# Fitting a nanobody to a nucleotidyl transferase domain

The starting nanobody sits against helices of its target, a polymerase nucleotidyl transferase domain-containing protein from Burkholderiaceae. All structures and binding outcomes here are predicted, not measured.

Target: MRPSEALARHRVEVLRILDAAGVQSVRVFGSVARGEDTEESDLDLWIDAPPGFTLLDLGRLIADLKELLGVPVDIGTGFRTQRIADDVARDAKPLRVWLASMADGEGNAT

Starting nanobody: EVKLVESGGGLVQPGGSLRLSCAASGSISRFVILGWYRQTPGKQRDLVADIFSSGSAYYGDSVKGRFTISRDNTKNTVYLQMNSLKPEDTAVYYCYGKDAGGDDYWGQGTQVTVSS

Computed backbone of the complex, before any changes:
């Protein structure tokens, strides 16, 4: 299953996992954001880590998303190399906006 | 096939506590999400709490800080500790599981009544 299909199928549960981790700012980037993902693609996410967010918290978040979605998940945080930051700036879309655009009847996300 | 069976419901006074249990007939490790929902007559089931495989938990806004969900994989059991109970918490409480295939599993429900 492509990461884009898995995200759309499990959108409610994905948002709950993110909320449980205290993460409010999440963007999708890479092949999923470009609409080019395949069954071999990873899900690439970028988060702004909340205050006090640890590597253990990051590992828990990755594990829960990977188990739910059944696809590899990569998560970048706010402190990254310049090249990764440039890729995120070019491609990244807020996850909630991306999920709303994947819902049936591409309505306004109000 | 796994079955979910709730217990621990009952009548309690406002400010009291209850602990709900949900026993699974098979391994709860097959579930990517376990949780509790509640329903009052004429309304949809509302999320109370989810617990994920990592142990991270999500709570509905009305129960944050008062309720705690936990799991014990060795006993195949999910718990809901309910403290500082209010009349608004009166409902039928359902155990819930979602497997990796996306299928939903529900218990039969247990009544919780906060007096008056």
């Amino acid at each position: 299953m492509r990461p884009s299909e898995a995200l759309a199928r499990h959108r409610v549960e994905v948002l709950r996992i993110l909320d449980a981790a205290g993460v409010q700012s999440v963007r999708v980037f890479g092949s999923v954001a470009r609409g080019e993902d395949t069954e071999e693609s990873d899900l690439d996410l970028w988060i702004d880590a909340p205050p006090g967010f640890t590597l253990l918290d990051l590992g828990r978040l990755i594990a829960d998303l990977k188990e739910l979605l059944g696809v590899p998940v990569d998560i970048g945080t706010g402190f990254r190399t310049q090249r990764i930051a440039d890729d995120v700036a070019r491609d990244a879309k807020p996850l909630r906006v991306w999920l709303a655009s994947m819902a049936d009847g591409e309505g306004n996300a109000t | 096939e796994v079955k979910l069976v709730e217990s621990g419901g009952g009548l309690v006074q406002p400010g009291g506590s209850l602990r709900l249990s949900c026993a699974a007939s098979g391994s709860i490790s097959r579930f990517v999400i376990l949780g509790w929902y509640r329903q009052t007559p004429g309304k949809q089931r509302d999320l109370v709490a989810d617990i994920f495989s990592s142990g991270s938990a999500y709570y509905g806004d009305s129960v944050k800080g008062r309720f705690t969900i936990s799991r014990d994989n060795t006993k195949n059991t999910v718990y809901l500790q309910m403290n500082s109970l209010k009349p608004e918490d009166t409902a039928v409480y359902y155990c819930y599981g979602k497997d990796a295939g996306g299928d939903d599993y529900w218990g039969q429900g247990t009544q919780v009544t906060v007096s008056s």

Numbering runs sequentially along each chain. The binder surrounds target Arg16 with framework Tyr37 and Leu47 and CDR2 Asp50, Phe52 and Tyr58. Also in CDR2, Ser53 hydrogen-bonds to target Glu67, and Ser54 to target Asp64. CDR1 Val32 rests against target Glu67, while CDR1 Ile33 and CDR3 Lys98 meet target Glu13.

Each round swaps binder residues in the template, the best design so far. Only predicted improvements carry forward.

## Round 1

Q: Is the nanobody predicted to bind better with Asp50→Trp and Tyr58→Gln?

A: No, far worse, with no reliable pose. Tryptophan cannot replace Asp50's salt bridge to target Arg16, and glutamine lacks the ring that lies against target Arg16 and Asp19. Either loss could matter.

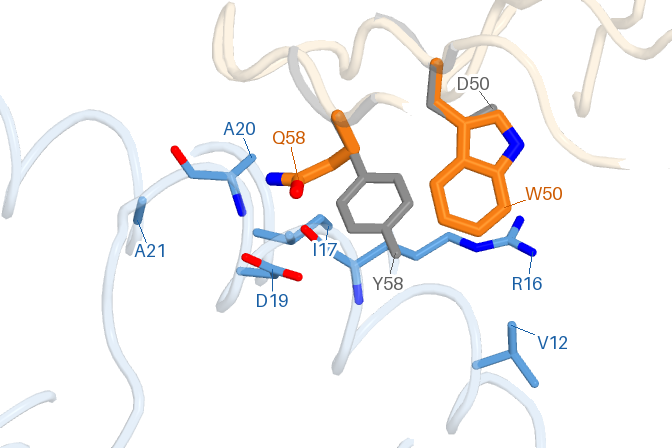
Asp50→Trp and Tyr58→Gln on the template's pose near Arg16 and Asp19, with old side chains gray, new ones orange and target residues blue. Each close-up shows one of several predicted models, with close polar atoms joined by dashes; the description keeps to bonds found in a majority of the models.

## Round 2

Q: If we introduce Phe52→Tyr and Tyr58→Glu, should we expect improvement?

A: No, expect a steep decline and an uncertain placement. Phe52 nestles against target Arg16, Ile17 and Ala20, a largely greasy patch that may not welcome a hydroxyl. Position 58 also loses its ring.

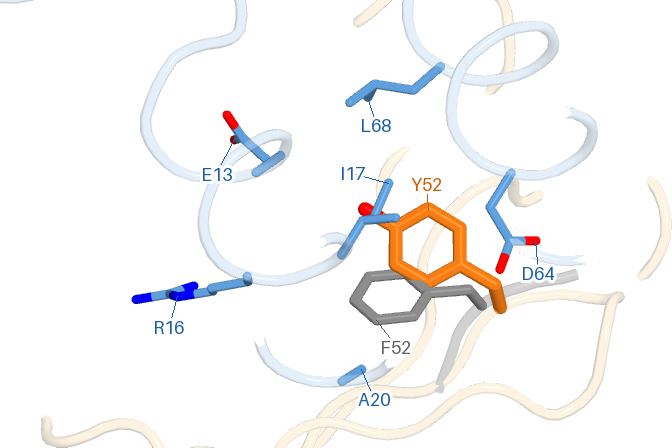
Phe52→Tyr on the template's pose, near target Arg16, Ile17 and Ala20.

## Round 3

Q: Compared with the template, does the Tyr58→Lys, Gly102→Ala version have improved predicted binding?

A: No, it declines sharply, leaving no dependable pose. Lysine puts positive charge where the ring met target Arg16, possibly repelling it. CDR3 Gly102 has no steady contact to lose.

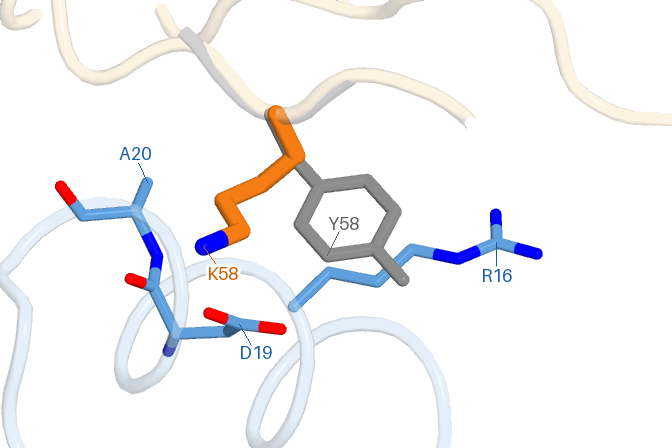
Tyr58→Lys on the template's pose, near target Arg16 and Asp19.

## Round 4

Q: Would you keep or drop Val32→Ala with Ser56→Arg?

A: Keep it; predicted binding improves, making this the template. In CDR2, Ser56 only grazes target Ala20 and Asp64. Arginine lies along target Ala20 and Ala21 and salt-bridges to Asp57, despite the target's positive Arg60 nearby. The smaller Ala32 retains target Glu67, and both it and binder Ile33 gain target Leu68. Either swap, or both, may supply the benefit.

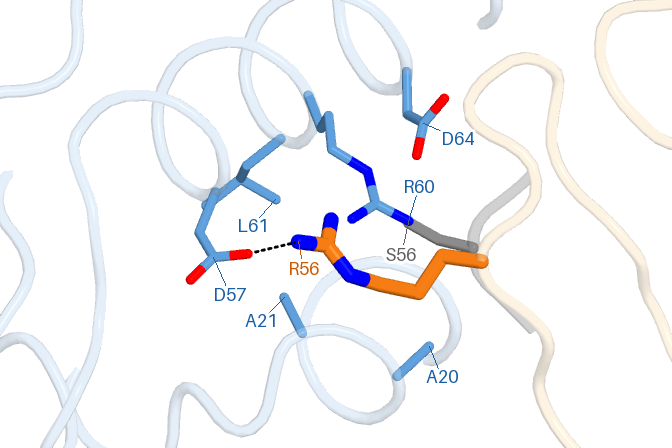
Ser56→Arg near target Ala20, Ala21, Asp57 and Arg60.

## Round 5

Q: Do Phe52→Met and Ser54→His tend to improve or spoil predicted binding?

A: They spoil it badly, and no convincing pose emerges. Flexible methionine replaces a flat ring that by now also touches target Asp64. Histidine may be too bulky where Ser54 rests against target Arg60 and hydrogen-bonds to Asp64 through both backbone and side chain.

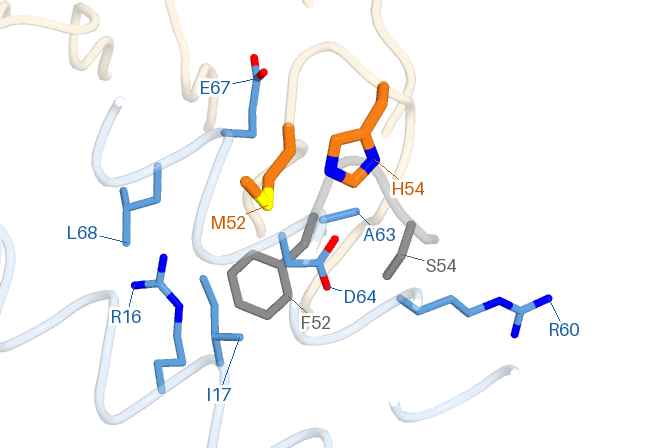
Phe52→Met and Ser54→His near target Arg16, Ile17, Arg60 and Asp64.

## Round 6

Q: Is binding predicted to be better with Tyr58→Phe and Gly102→Ala?

A: No, much worse. Phe58 still lies against target Arg16 and Asp19, while Ala102 brushes target Arg9 as well as the His10 that glycine grazed. These contacts don't explain the drop; the missing hydroxyl or a stiffer CDR3 might.

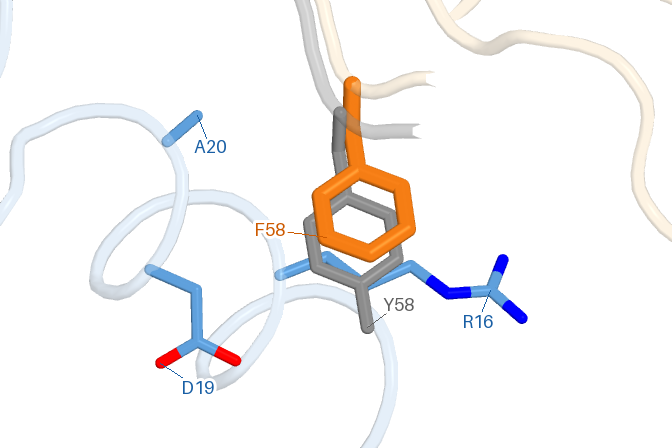
Tyr58→Phe near target Arg16, Asp19 and Ala20.

## Round 7

Q: Should we expect Phe52→Tyr and Gly101→Tyr to help?

A: No, expect a large decline, with the pose unresolved. The hydroxyl again enters the patch around target Ile17. In CDR3, a large ring replaces a glycine that skims target Arg9 and may lend useful flexibility.

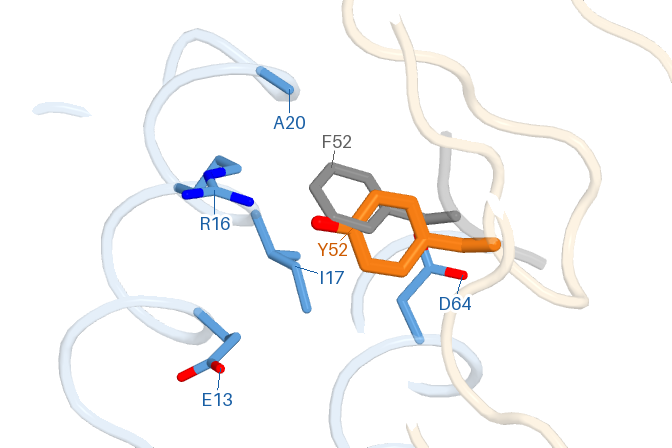
Phe52→Tyr near target Arg16, Ile17, Ala20 and Asp64.

## Round 8

Q: Against the template, is predicted binding improved by Ser29→Glu and Arg56→Lys?

A: No, it declines. Lys56 stays near target Arg60 but loses the Asp57 salt bridge and the contacts with Ala20 and Ala21. Binder Phe52 also loses target Asp64. CDR1 position 29 only grazes target Glu67 either way, though it now shares its charge. Arginine's reach and broad tip probably offer more than charge alone.

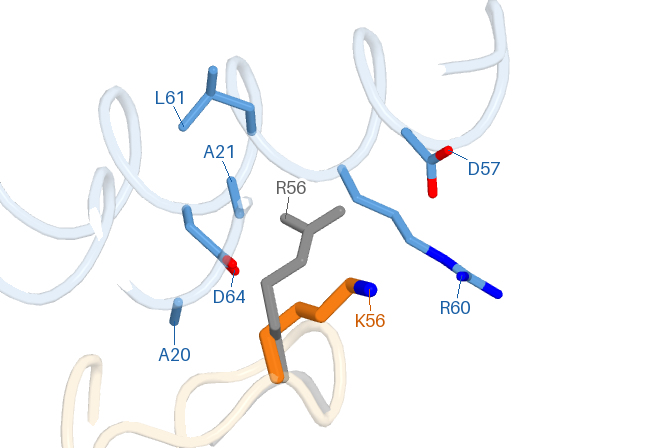
Arg56→Lys near target Ala20, Asp57 and Arg60.

## Round 9

Q: Would you keep or drop Ser54→Arg with Tyr58→Phe?

A: Drop it; predicted binding suffers greatly, and placement is unreliable. Arginine brings bulk and positive charge beside target Arg60, where serine bonded to target Asp64. Phe58 retained a pose in round 6, which casts suspicion on Arg54 for its loss here.

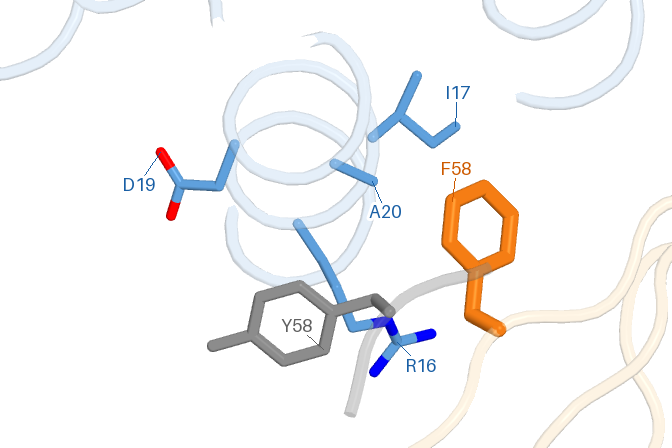
Tyr58→Phe near target Arg16, Ile17 and Asp19.

## Round 10

Q: Are Asp50→Ser and Arg56→Asn predicted to improve or spoil binding?

A: They spoil it severely. Ser50 makes no steady contact, and Asn56 hydrogen-bonds to target Asp64, so the salt bridges to target Arg16 and Asp57 both disappear. The binder shifts: its Tyr58 gains target Ile17, Ala20 and Asp64, but its Ala32, Ile33 and Tyr37 lose target Leu68, Glu13 and Arg16 respectively. The bridges may anchor the pose.

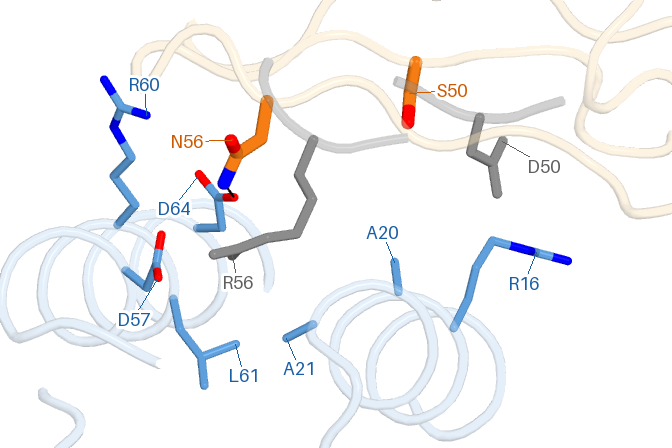
Asp50→Ser and Arg56→Asn near target Arg16, Asp57 and Asp64.

## Round 11

Q: Do Ser53→Arg and Ser54→Lys give better predicted binding?

A: No, far worse, without a trustworthy pose. In this template, both serines hydrogen-bond to target Asp64. Positive charge might seem to suit that acid, but long side chains could disrupt the close fit, and target Arg60 is nearby.

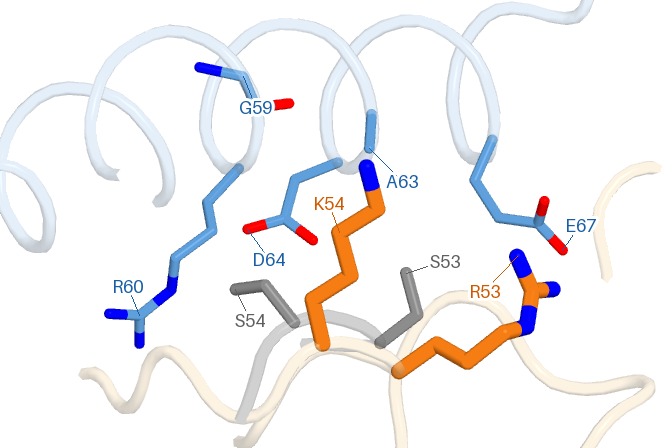
Ser53→Arg and Ser54→Lys on the template's pose, near target Arg60, Asp64 and Glu67.

## Round 12

Q: If we introduce Ile33→Lys and Arg56→Val, should we expect a gain?

A: No, expect a heavy loss and no settled pose. Ile33 touches target Glu13 and Leu68, and a charge probably suits the leucine poorly. Short, neutral valine cannot bridge to target Asp57.

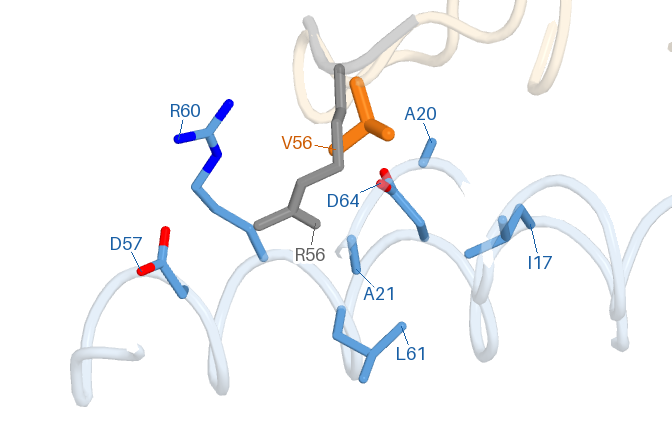
Arg56→Val on the template's pose, near target Ala20, Ala21 and Asp57.

## Round 13

Q: Compared with the template, does the Ser53→Tyr, Asp99→Asn version have improved predicted binding?

A: Yes, it improves and becomes the template. Ser53 hydrogen-bonded to target Asp64; Tyr53 does so through its backbone and also lies against target Glu67. Binder Arg30 in CDR1 gains a salt bridge to target Glu67, and binder Arg56 gains one to target Asp64. CDR3 position 99 has no steady contact before or after, though shedding its charge might help near this acidic surface. The two effects cannot be separated.

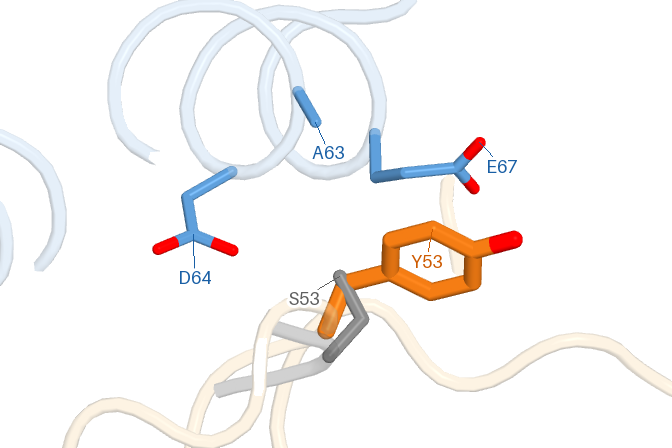
Ser53→Tyr near target Ala63, Asp64 and Glu67.

## Round 14

Q: Would you keep or drop Tyr96→Phe with Ala100→Phe?

A: Drop it; predicted binding suffers badly, with no clear pose. Both sit in CDR3, Tyr96 brushing target Glu13 and Ala100 brushing target Glu67 and Leu68. Such light contacts explain little, though a ring at 100 may crowd the helix.

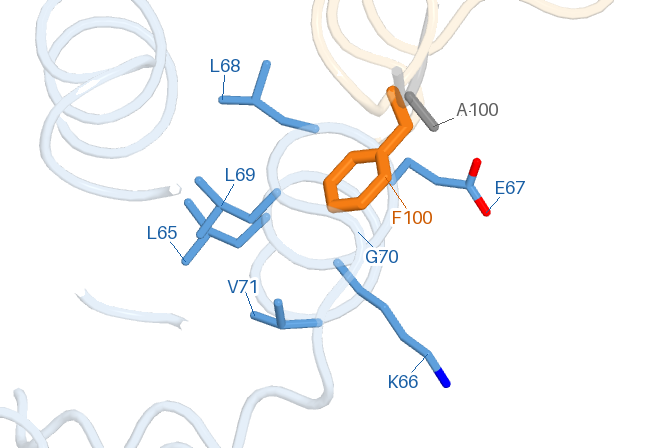
Ala100→Phe on the template's pose, near target Glu67 and Leu68.

## Round 15

Q: Do Phe52→Val and Ser54→Thr tend to improve or spoil predicted binding?

A: They spoil it greatly, leaving the pose in doubt. Valine is probably too small to span target Arg16, Ile17, Ala20 and Asp64. Threonine keeps a hydroxyl, but its methyl may hinder bonding to target Asp64.

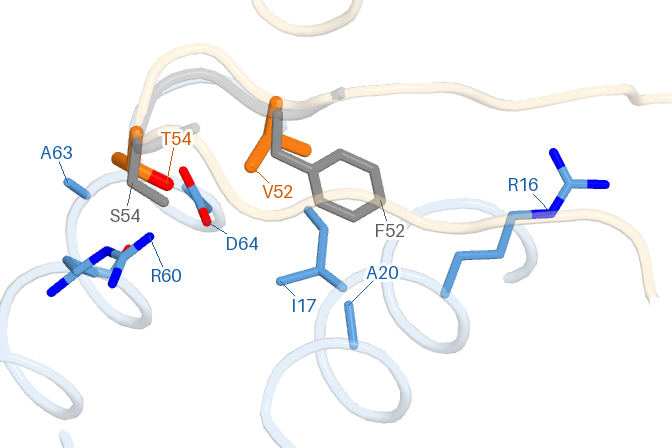
Phe52→Val and Ser54→Thr on the template's pose, near target Ile17, Ala20 and Asp64.

## Round 16

Q: Is the nanobody predicted to bind better with Arg30→Leu and Ser54→Arg?

A: No, much worse, with no credible placement. Leucine cannot maintain Arg30's salt bridge to target Glu67, and arginine again brings bulk and like charge toward target Arg60.

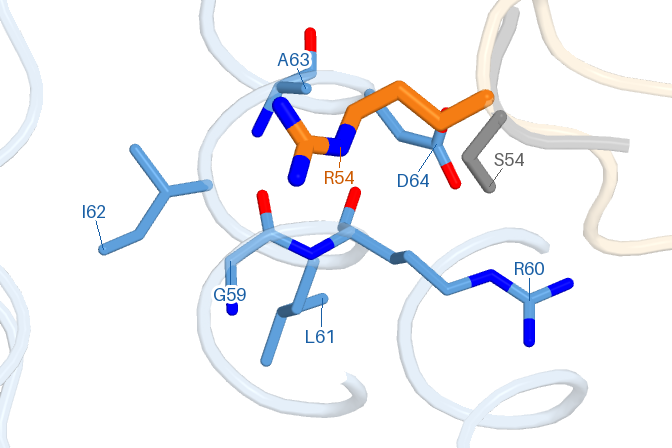
Ser54→Arg on the template's pose, near target Arg60 and Asp64.

## Round 17

Q: Should we expect improvement from Ser54→Thr and Tyr58→Asn?

A: No, expect a steep decline and an undetermined pose. Threonine adds a branch beside target Arg60 and Asp64, while asparagine offers little surface to cover target Arg16 and Asp19. Either could be responsible.

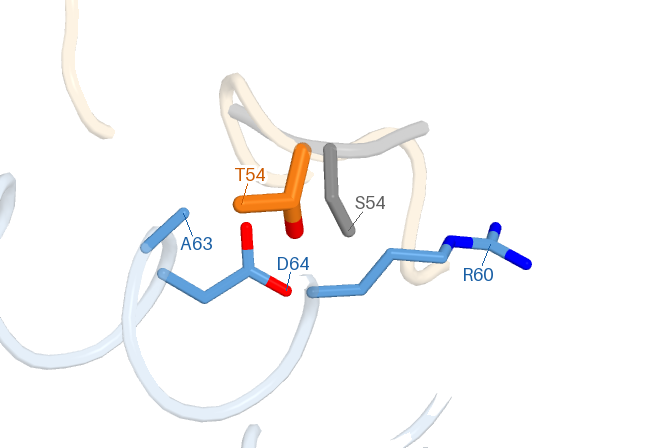
Ser54→Thr on the template's pose, near target Arg60, Ala63 and Asp64.

## Round 18

Q: Against the template, is predicted binding improved by Tyr53→His and Tyr58→Glu?

A: No, it declines sharply. His53 preserves tyrosine's contacts with target Asp64 and Glu67. Glu58 trades the ring's contacts with target Arg16 and Asp19 for a salt bridge to Arg16, which binder Leu47 no longer touches. Binder Ala100 gains a backbone hydrogen bond to target His10. The new bonds apparently fail to offset the lost packing, though His53 may share the blame.

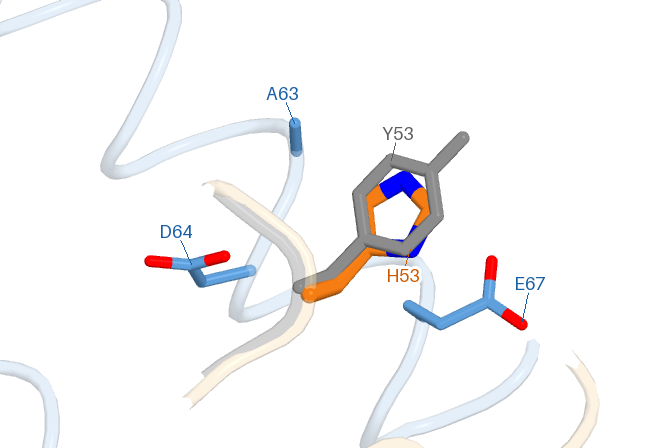
Tyr53→His near target Ala63, Asp64 and Glu67.

## What this target wants

The best design comes from round 13 and carries Val32→Ala, Ser53→Tyr, Ser56→Arg and Asp99→Asn. It is predicted to bind far better than the start, with moderate confidence in its interface.

Final nanobody: EVKLVESGGGLVQPGGSLRLSCAASGSISRFAILGWYRQTPGKQRDLVADIFYSGRAYYGDSVKGRFTISRDNTKNTVYLQMNSLKPEDTAVYYCYGKNAGGDDYWGQGTQVTVSS

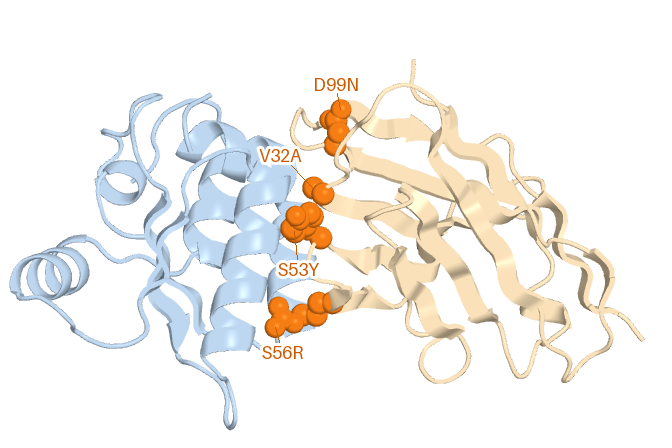
The final complex, with the target pale blue, the binder pale orange and side chains differing from the start as orange spheres.

Because swaps come in pairs, preferences at single positions are inferences. Around target Arg16, the predictions favor acidic Asp50 and aromatic Phe52 and Tyr58, supported by Tyr37 and Leu47. Along the target's Asp57-to-Leu68 stretch, they favor small, hydrogen-bonding Ser54, a tyrosine at 53, and arginines at 30 and 56 to reach the acids. Small Ala32 and hydrophobic Ile33 cover target Leu68, while Lys98 pairs with target Glu13.

The predictions argue against enlarging Ser54, replacing Phe52 or Tyr58 even with close relatives, giving up the salt bridges at 50 and 56, or adding bulk at CDR3 positions 100 to 102.